Nanobody variants against a JAB domain-containing protein

The target is a JAB domain-containing protein from Bradymonadales.

Target sequence: MSASLHRVDERWTPALLAELSTWVSAAYPEEGCGLVLQSEDGSWRFHPCENVADRYHALDPEMYPRTARDFYMIDPMEFVRVDERGEHLAAIVHSHPDVGDYFSAEDVAAATFPRDSEEEALEPIYPDTDYLVVSVRKGQADGATLFRFLEEQGGFEGVRRFEAPELHRGEAALKGSAEAVS

Starting nanobody: DVQLVESGGGLVQPGGSLRLSCAASGFTFSAFSMSWFRQAPGKEREFIGAIYLLSSRAYYAVSEKGRFTISRDNSKNTLYLQMNSLRPEDTAVYYCAATPRLGGPRKPSDFQYWGQGTLVTVSS

Folding the sequences together gives this model.
């Protein structure tokens, strides 16, 4: 066994992956989003978020020309509340309907700012936060890539990919504990 | 109602310093990225710099690095611009702007709310 396989972060549990995948897939054909939060006891939970892109688009379509079909926006108060609770933002999750789980130039721009130097180097807005992009095709999550800012690379890199079976493995546990009644 | 009100503009001699303030109300100040722009007579609005939501970290237009400092005080809902080594070409109306957008906003179209501006005149 190579030592690199021992560093897989087991906090990405089957139940967590199934919960977030189910949430963002339900938004199809729109982008879904949410947060992975670490509580003071070190445990992780998924916090589903509304994609507010359509709300901002309706307010001012010149300022906010994108809709939830090809853009996501999390209400900034979600981040203020995470900070006020003293929780760690372990990851920001969003989905790409029908285009795959890549980290686009727009995703990079939303996750970074230029350094305070005349160099064009980027810095992450949340230096200890990863980004999980979930590919959703025809309403089904079919893969996800975890992106992390790596200082030596000067940017975001895919550091782990989750295949479709891995994203869905925990669904049985969710069905047994949280049946939808509607 | 959202309001951004700039103050601290005036007449200053070349080489002088000036501190501008932008008092914000009507929104959760810490949830917004804040920016300074300026518009000289006959010119387009020009980005000076911005400071991110929750953050004390600022970024600047390359040409303004080293002379201008942006800071925010979330407890007072106030954005600041400290301008040093002022030159006649710094004469402009200075605007405060706010946006809930993340990333590196730096174009006027990235900002949802604007102040009325405060005039700075640097006269030799």
């Amino acid at each position: 066994m190579s030592a690199s396989l021992h560093r897989v972060d087991e906090r990405w549990t089957p139940a967590l992956l199934a919960e977030l995948s189910t949430w963002v897939s339900a938004a199809y054909p729109e982008e879904g989003c949410g947060l992975v939060l670490q509580s003071e006891d070190g445990s992780w939970r998924f916090h589903p978020c509304e994609n507010v892109a359509d709300r901002y688009h309706a307010l001012d379509p010149e300022m906010y020309p994108r809709t939830a079909r090809d853009f996501y926006m999390i209400d900034p108060m979600e981040f203020v509340r995470v900070d006020e609770r003293g929780e760690h933002l372990a990851a920001i999750v969003h989905s790409h309907p029908d285009v795959g789980d890549y980290f686009s130039a727009e995703d990079v721009a939303a996750a970074t700012f230029p350094r305070d130097s005349e160099e064009e180097a980027l810095e992450p807005i949340y230096p200890d936060t990863d980004y999980l992009v979930v590919s959703v095709r025809k309403g089904q999550a079919d893969g996800a890539t975890l992106f992390r800012f790596l200082e030596e690379q000067g940017g975001f890199e895919g550091v782990r990919r989750f295949e479709a079976p891995e994203l869905h493995r925990g669904e049985a546990a969710l069905k047994g504990s949280a049946e939808a009644v509607s | 109602d959202v309001q951004l009100v700039e103050s601290g503009g005036g007449l200053v001699q070349p080489g002088g310093s000036l501190r501008l303030s932008c008092a914000a109300s009507g929104f959760t100040f810490s949830a917004f990225s804040m920016s300074w722009f300026r518009q000289a007579p006959g010119k387009e609005r020009e980005f000076i710099g911005a400071i991110y939501l929750l953050s004390s970290r600022a970024y600047y237009a390359v040409s303004e690095k080293g002379r201008f400092t942006i800071s925010r005080d979330n407890s007072k809902n106030t954005l600041y611009l400290q301008m040093n080594s002022l030159r006649p070409e710094d004469t402009a109306v200075y605007y405060c702007a706010a946006t809930p957008r993340l990333g590196g906003p730096r174009k006027p179209s990235d900002f949802q709310y604007w102040g009325q501006g405060t005039l700075v005149t640097v006269s030799s």

All structures and binding outcomes here are computed predictions, untested by experiment.

Step 1. The binder takes Ala31→Ile, Ala58→His and Asp110→Val. Only Ala31 has a steady partner, target Pro76. In the presence of these replacements, predicted binding appears greatly diminished, and the start remains the current lead. No reliable pose emerges; crowding near Pro76 is one possible cause.

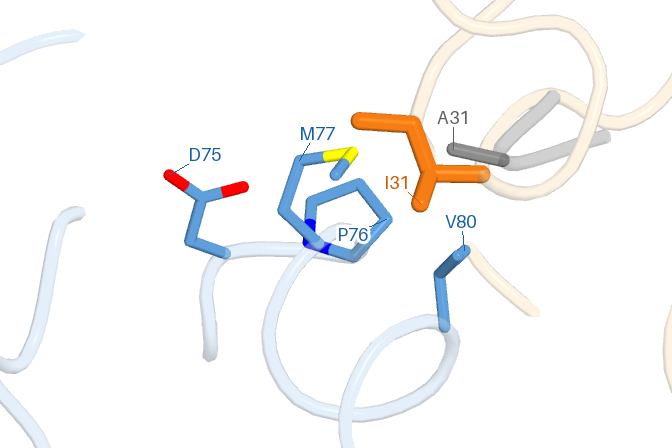
Ala31→Ile overlaid on the earlier pose near target Pro76 and Met77, with the old side chain gray, the new orange and target residues blue. These views use one predicted model apiece and draw its polar contacts as dashes; the text follows the consensus of the predictions, so the two can differ.

Step 2. The replacements are Tyr52→His, Ala58→Thr and Arg101→Leu. Tyr52 rests on target Phe113 and Arg101 on target Tyr64, while Ala58 has no steady partner. Carrying these, the binder is predicted to be about equal to the current lead, which stays. His52 meets target Phe113 and Ile125, and Leu101 keeps Tyr64, so the essential packing probably survives.

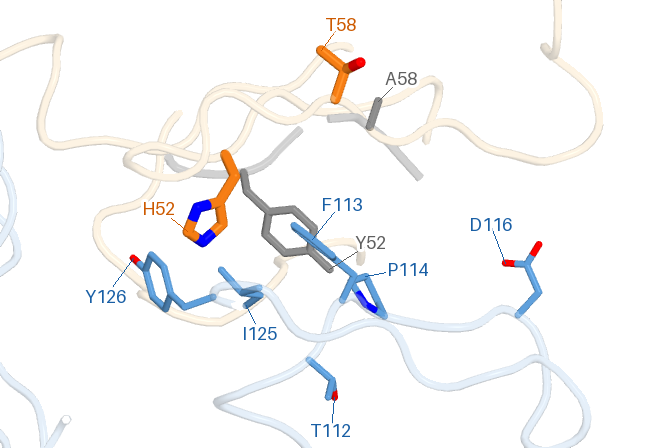
Tyr52→His and Ala58→Thr, with target Phe113 and Ile125.

Step 3. Gly104→Gln alters a CDR3 residue that grazes target Ala109 and Thr112. It seems that this replacement is highly unfavorable to modelled binding, and it is dropped. The binder cannot be placed with confidence. The loop may need glycine's small size or backbone freedom here.

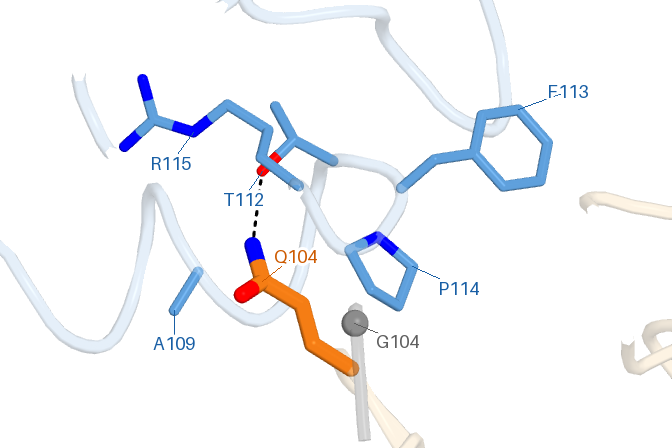
Gly104→Gln, with target Ala109 and Thr112.

Step 4. Thr28→Ile, Ala31→Met and Gly103→Ile come together. Thr28 touches target Met77, Ala31 touches target Pro76, and Gly103 shares a backbone hydrogen bond with target Ala110. When these enter the current lead, predicted binding is severely weakened, and none is kept. No dependable pose results. All add bulk, but the cause cannot be assigned.

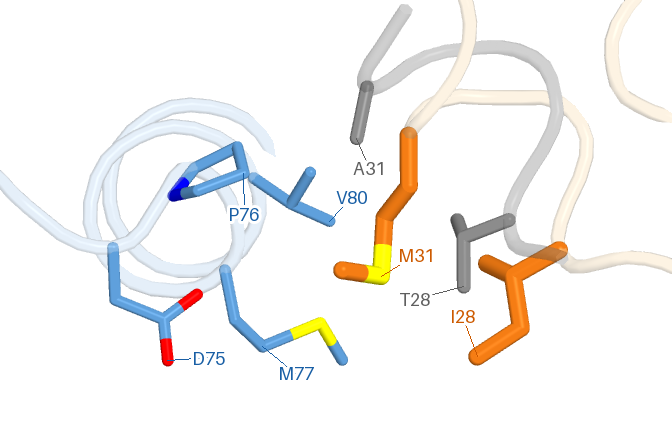
Ala31→Met and Thr28→Ile, with target Pro76 and Met77.

Step 5. CDR3 takes Pro100→Ser, Arg101→Glu and Asp110→Ser. Pro100 nestles against target Tyr56, Met73 and Pro76, and Arg101 against target Tyr64; Asp110 lacks a steady contact. With these present, computed binding appears sharply diminished, so the current lead stands. The pose is uncertain. Losing proline's rigid, nonpolar ring may contribute.

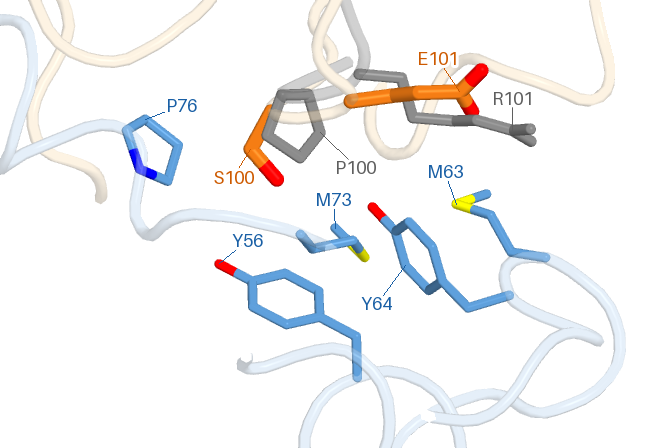
Pro100→Ser and Arg101→Glu, with target Tyr56, Tyr64 and Met73.

Step 6. Tyr52→Asn, Arg101→Gly and Arg106→Asp replace residues lying on target Phe113, Tyr64 and Pro114, respectively. Carrying them, the binder is expected to be weaker than the current lead and is set aside. The pose shifts: Asn52 hydrogen-bonds to target Tyr126, Asp106 meets Phe113, and Gly101 only brushes target Pro76. The new contacts perhaps fail to repay the packing lost at Tyr64 and Pro114.

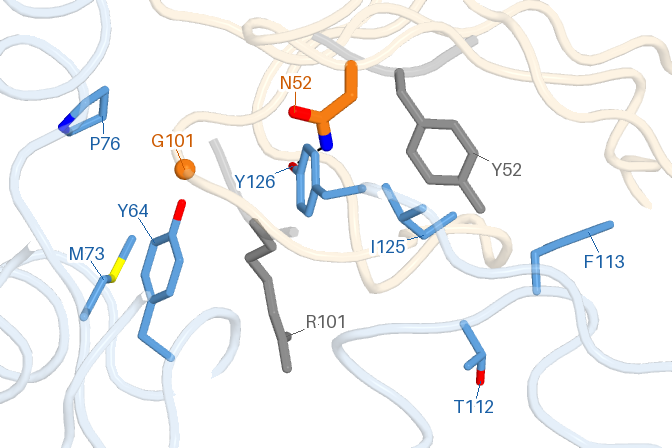
Tyr52→Asn and Arg101→Gly, with target Tyr64, Phe113 and Tyr126.

Step 7. Leu54→Tyr changes a CDR2 residue lying against Phe79, Val80 and Asp83 on a target helix. The replacement seems unfavorable to predicted binding and is not kept. Tyr54 touches target Val80, Asp83 and Glu84 but loses Phe79, suggesting that leucine fits this hydrophobic spot better than a longer, polar-tipped ring.

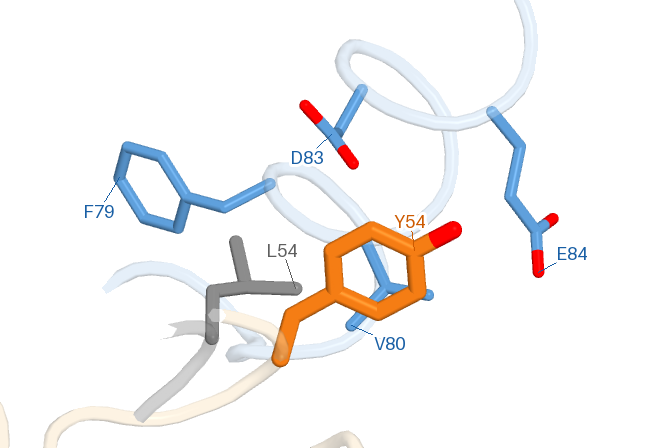
Leu54→Tyr, with target Phe79, Val80, Asp83 and Glu84.

Step 8. Gln112→Ala shortens a side chain that both leans on target Tyr64 and hydrogen-bonds to it. When it is introduced, modelled binding is weakened, and glutamine stays. Ala112 still touches Tyr64, but the hydrogen bond is gone, which likely explains the loss. Binder Leu54 also leaves target Asp83.

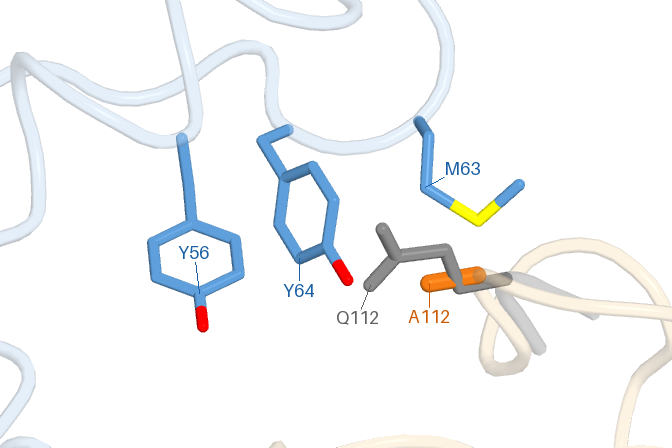
Gln112→Ala, with target Met63 and Tyr64.

Step 9. Tyr52→Val removes the ring resting on target Phe113. In its presence, predicted binding appears essentially unaffected, and the current lead is retained. Val52 contacts target Phe113 and Ile125, so nonpolar packing apparently suffices without an aromatic ring.

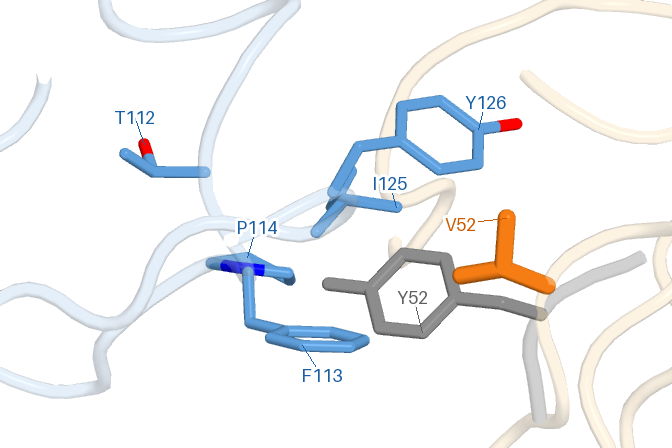
Tyr52→Val, with target Phe113 and Ile125.

Step 10. The replacements are Ala31→Val, Pro100→Met and Gly103→Ser. On the target, Ala31 touches Pro76, Pro100 touches Tyr56, Met73 and Pro76, and Gly103 hydrogen-bonds to the Ala110 backbone. Carrying these, the binder is predicted to be much weaker than the current lead and is discarded. Val31 adds target Met77, but Met100 keeps only Tyr56 and Ser103 loses the hydrogen bond. Binder Arg101 and Leu102 also leave target Tyr64 and Phe79, suggesting that CDR3 sits poorly.

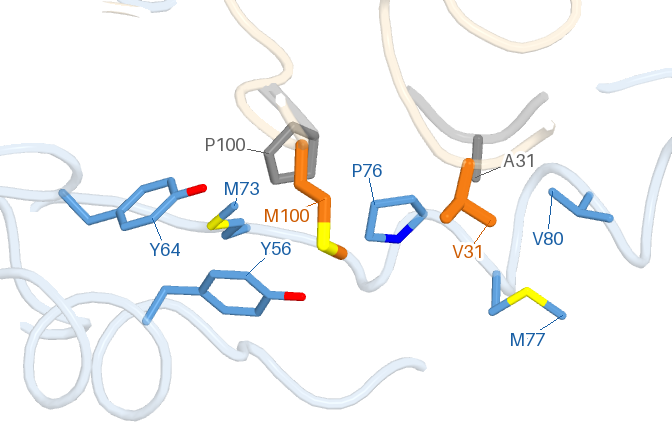
Pro100→Met and Ala31→Val, with target Tyr56, Pro76 and Met77.

Step 11. CDR3 takes Arg101→Phe, Gly103→Asp and Gln112→Glu. Arg101 and Gln112 engage target Tyr64, and Gly103 the backbone of target Ala110. It seems that this set is strongly unfavorable to computed binding, and it is dropped. Without a trustworthy pose, contacts cannot explain the result, though this is another loss involving Gly103.

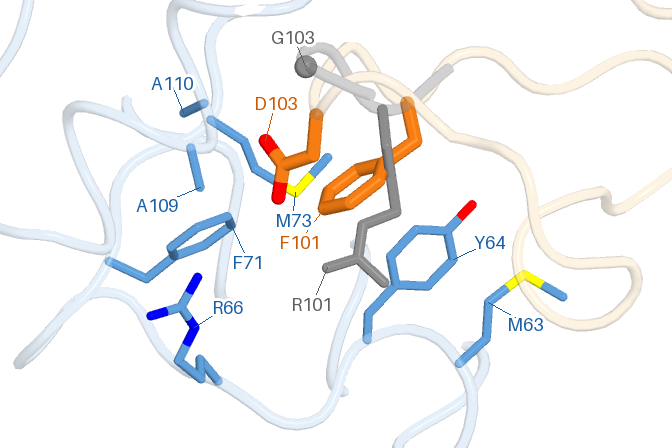
Arg101→Phe and Gly103→Asp, with target Tyr64 and Ala110.

Step 12. Ala31→Phe, Leu102→Ile and Ser109→Met replace residues that touch target Pro76, Phe79 and, faintly, Met63, respectively. When they are introduced, predicted binding is greatly weakened, and the current lead holds. No convincing pose is found. A large ring at position 31 might clash, but its effect is not isolated.

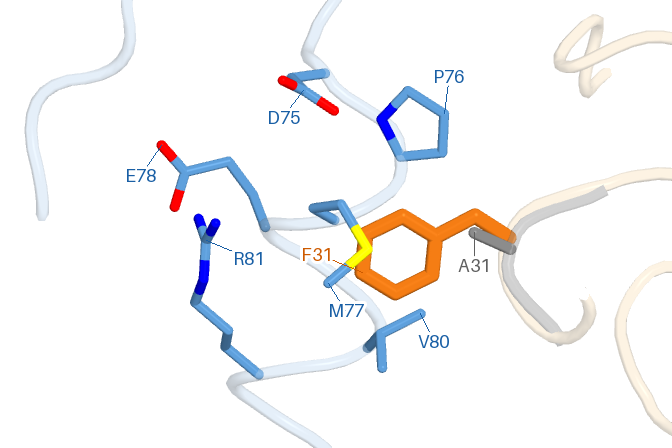
Ala31→Phe overlaid on the earlier pose, with target Pro76 and Met77.

Step 13. Tyr52→Asp again changes a partner of target Phe113. In its presence, modelled binding appears drastically diminished, so tyrosine stays. The binder has no reliable placement. Since histidine and valine are tolerated, the likely cost is burying a negative charge against a hydrophobic patch.

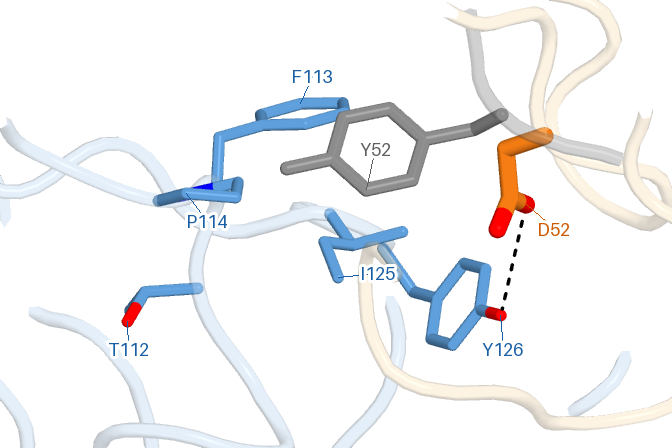
Tyr52→Asp, with target Phe113 and Ile125.

Step 14. Tyr59→Phe removes the hydroxyl from a CDR2 ring lying on target Phe113 and Pro114. Carrying it, the binder is predicted to be stronger and becomes the current lead. The pose shifts, setting Phe59 against target Phe113, Glu123 and Ile125. Binder Phe47 gains Phe113 as Arg57 leaves it, and binder Leu53 reaches target Phe79 and makes a backbone hydrogen bond to target Tyr126. A wholly nonpolar ring probably settles more easily into this patch.

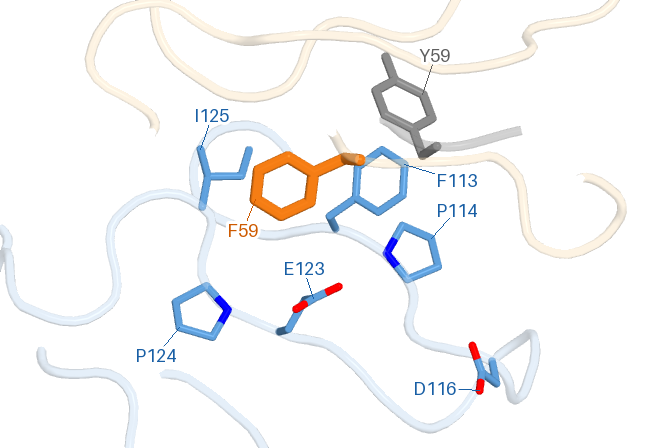
Tyr59→Phe, with target Phe113, Pro114, Glu123 and Ile125.

Step 15. The replacements are Arg57→Tyr, Gly103→Leu and Gly104→Arg. Arg57 forms a salt bridge with target Glu123, Gly103 now skims target Ala110, Ile125 and Tyr126, and Gly104 holds the backbone hydrogen bond to Ala110. Placed in the current lead, the set seems very unfavorable to predicted binding and is dropped. The pose is unresolved; both the removed bridge and bulk at the glycines are plausible causes.

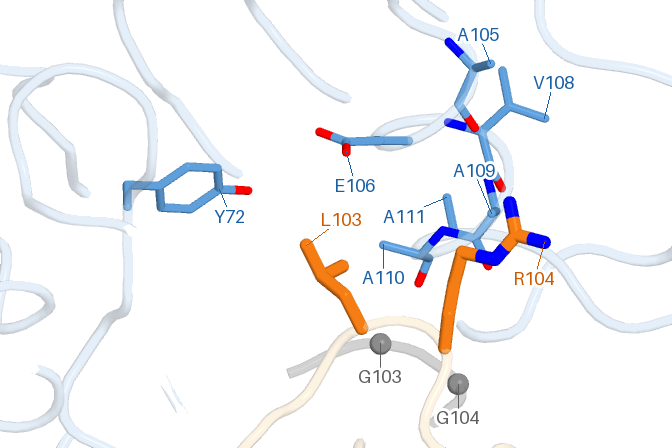
Gly104→Arg and Gly103→Leu overlaid on the earlier pose, with target Ala109 and Ala110.

Step 16. CDR3 takes Arg101→Leu, Asp110→Glu and Gln112→Glu. Arg101 lies on target Tyr64 and hydrogen-bonds to the backbone of target Met63, Asp110 grazes Met63, and Gln112 touches and hydrogen-bonds to Tyr64. When these are introduced, computed binding is improved, giving a new current lead. Leu101 and neighboring Pro100 both contact target Tyr64 and Met73. Glu112 keeps the hydrogen bond and adds Met63, while Glu110 stays peripheral. Fuller packing around Tyr64 may explain the joint gain.

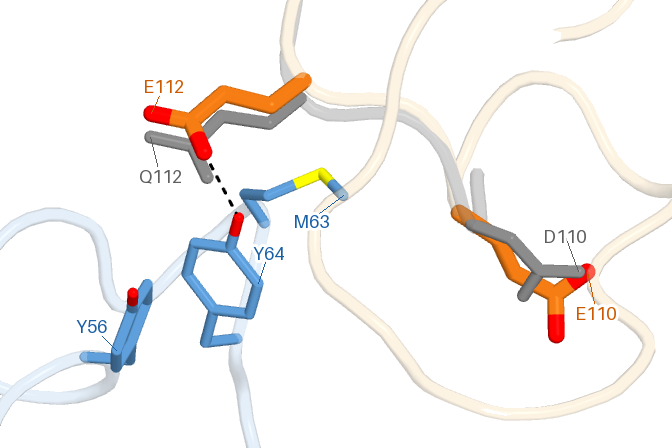
Gln112→Glu and Asp110→Glu, with target Met63 and Tyr64.

Step 17. Ser55→Ala accompanies two reversions, Leu101→Arg and Glu110→Asp. Ser55 brushes target Ile125 and Tyr126, Leu101 rests on target Tyr64 and Met73, and Glu110 grazes target Met63. In the presence of these replacements, predicted binding appears enhanced, and the variant becomes the current lead. Ala55 and Asp110 remain marginal contacts, Arg101 keeps only Tyr64, and binder Leu54 trades target Tyr126 for Leu89. Alanine may suit the nonpolar surroundings, but the contacts do not clearly explain the gain.

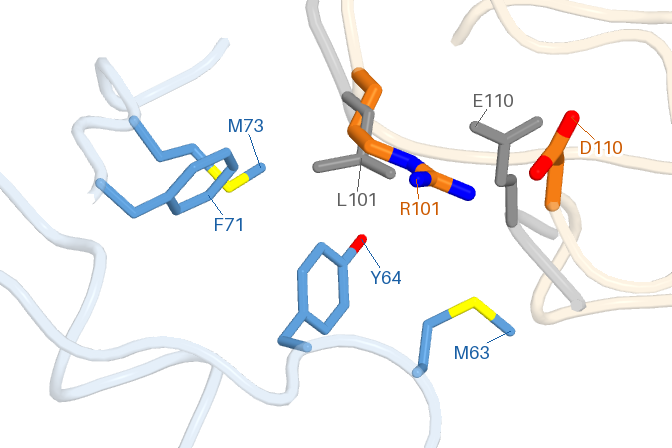
Leu101→Arg and Glu110→Asp, with target Met63, Tyr64 and Met73.

The best design overall comes from step 17. It carries Ser55→Ala, Tyr59→Phe and Gln112→Glu, has a confidently modelled interface, and is predicted to bind far better than the start.

Final sequence: DVQLVESGGGLVQPGGSLRLSCAASGFTFSAFSMSWFRQAPGKEREFIGAIYLLASRAFYAVSEKGRFTISRDNSKNTLYLQMNSLRPEDTAVYYCAATPRLGGPRKPSDFEYWGQGTLVTVSS

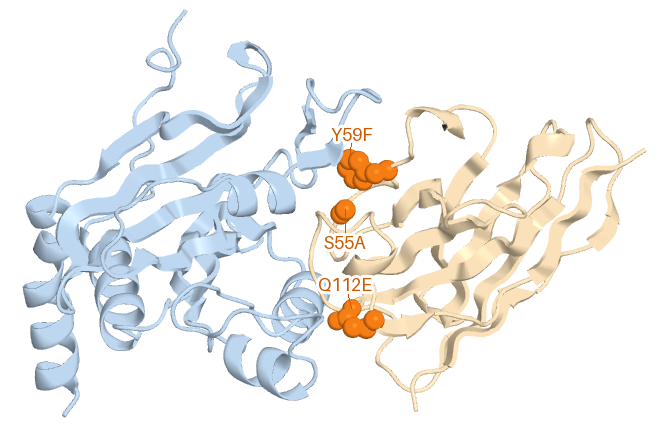
The final complex, with the target pale blue, the binder pale orange and side chains that differ from the start as orange spheres.

The predictions favor nonpolar cover for target Phe113 and Ile125: phenylalanine at binder position 59 and an uncharged residue at 52, where tyrosine, histidine and valine perform alike in the starting background. Binder Phe47 adds to the packing on Phe113, and binder Arg57 and Arg106 pair with target Glu123 and Glu119 nearby. Target Phe79 is served by binder Leu53, Leu54 and Leu102.

Around target Tyr64, the models favor Pro100, arginine or leucine at 101, and a hydrogen-bonding side chain at 112. Glu112 and Ala55 help as a pair, though neither is tested alone. The predictions argue against aspartate at 52, tyrosine at 54, glutamine at 104 and alanine at 112. Keeping Ala31, Pro100 and Gly103 also looks prudent, although that evidence comes only from combined replacements.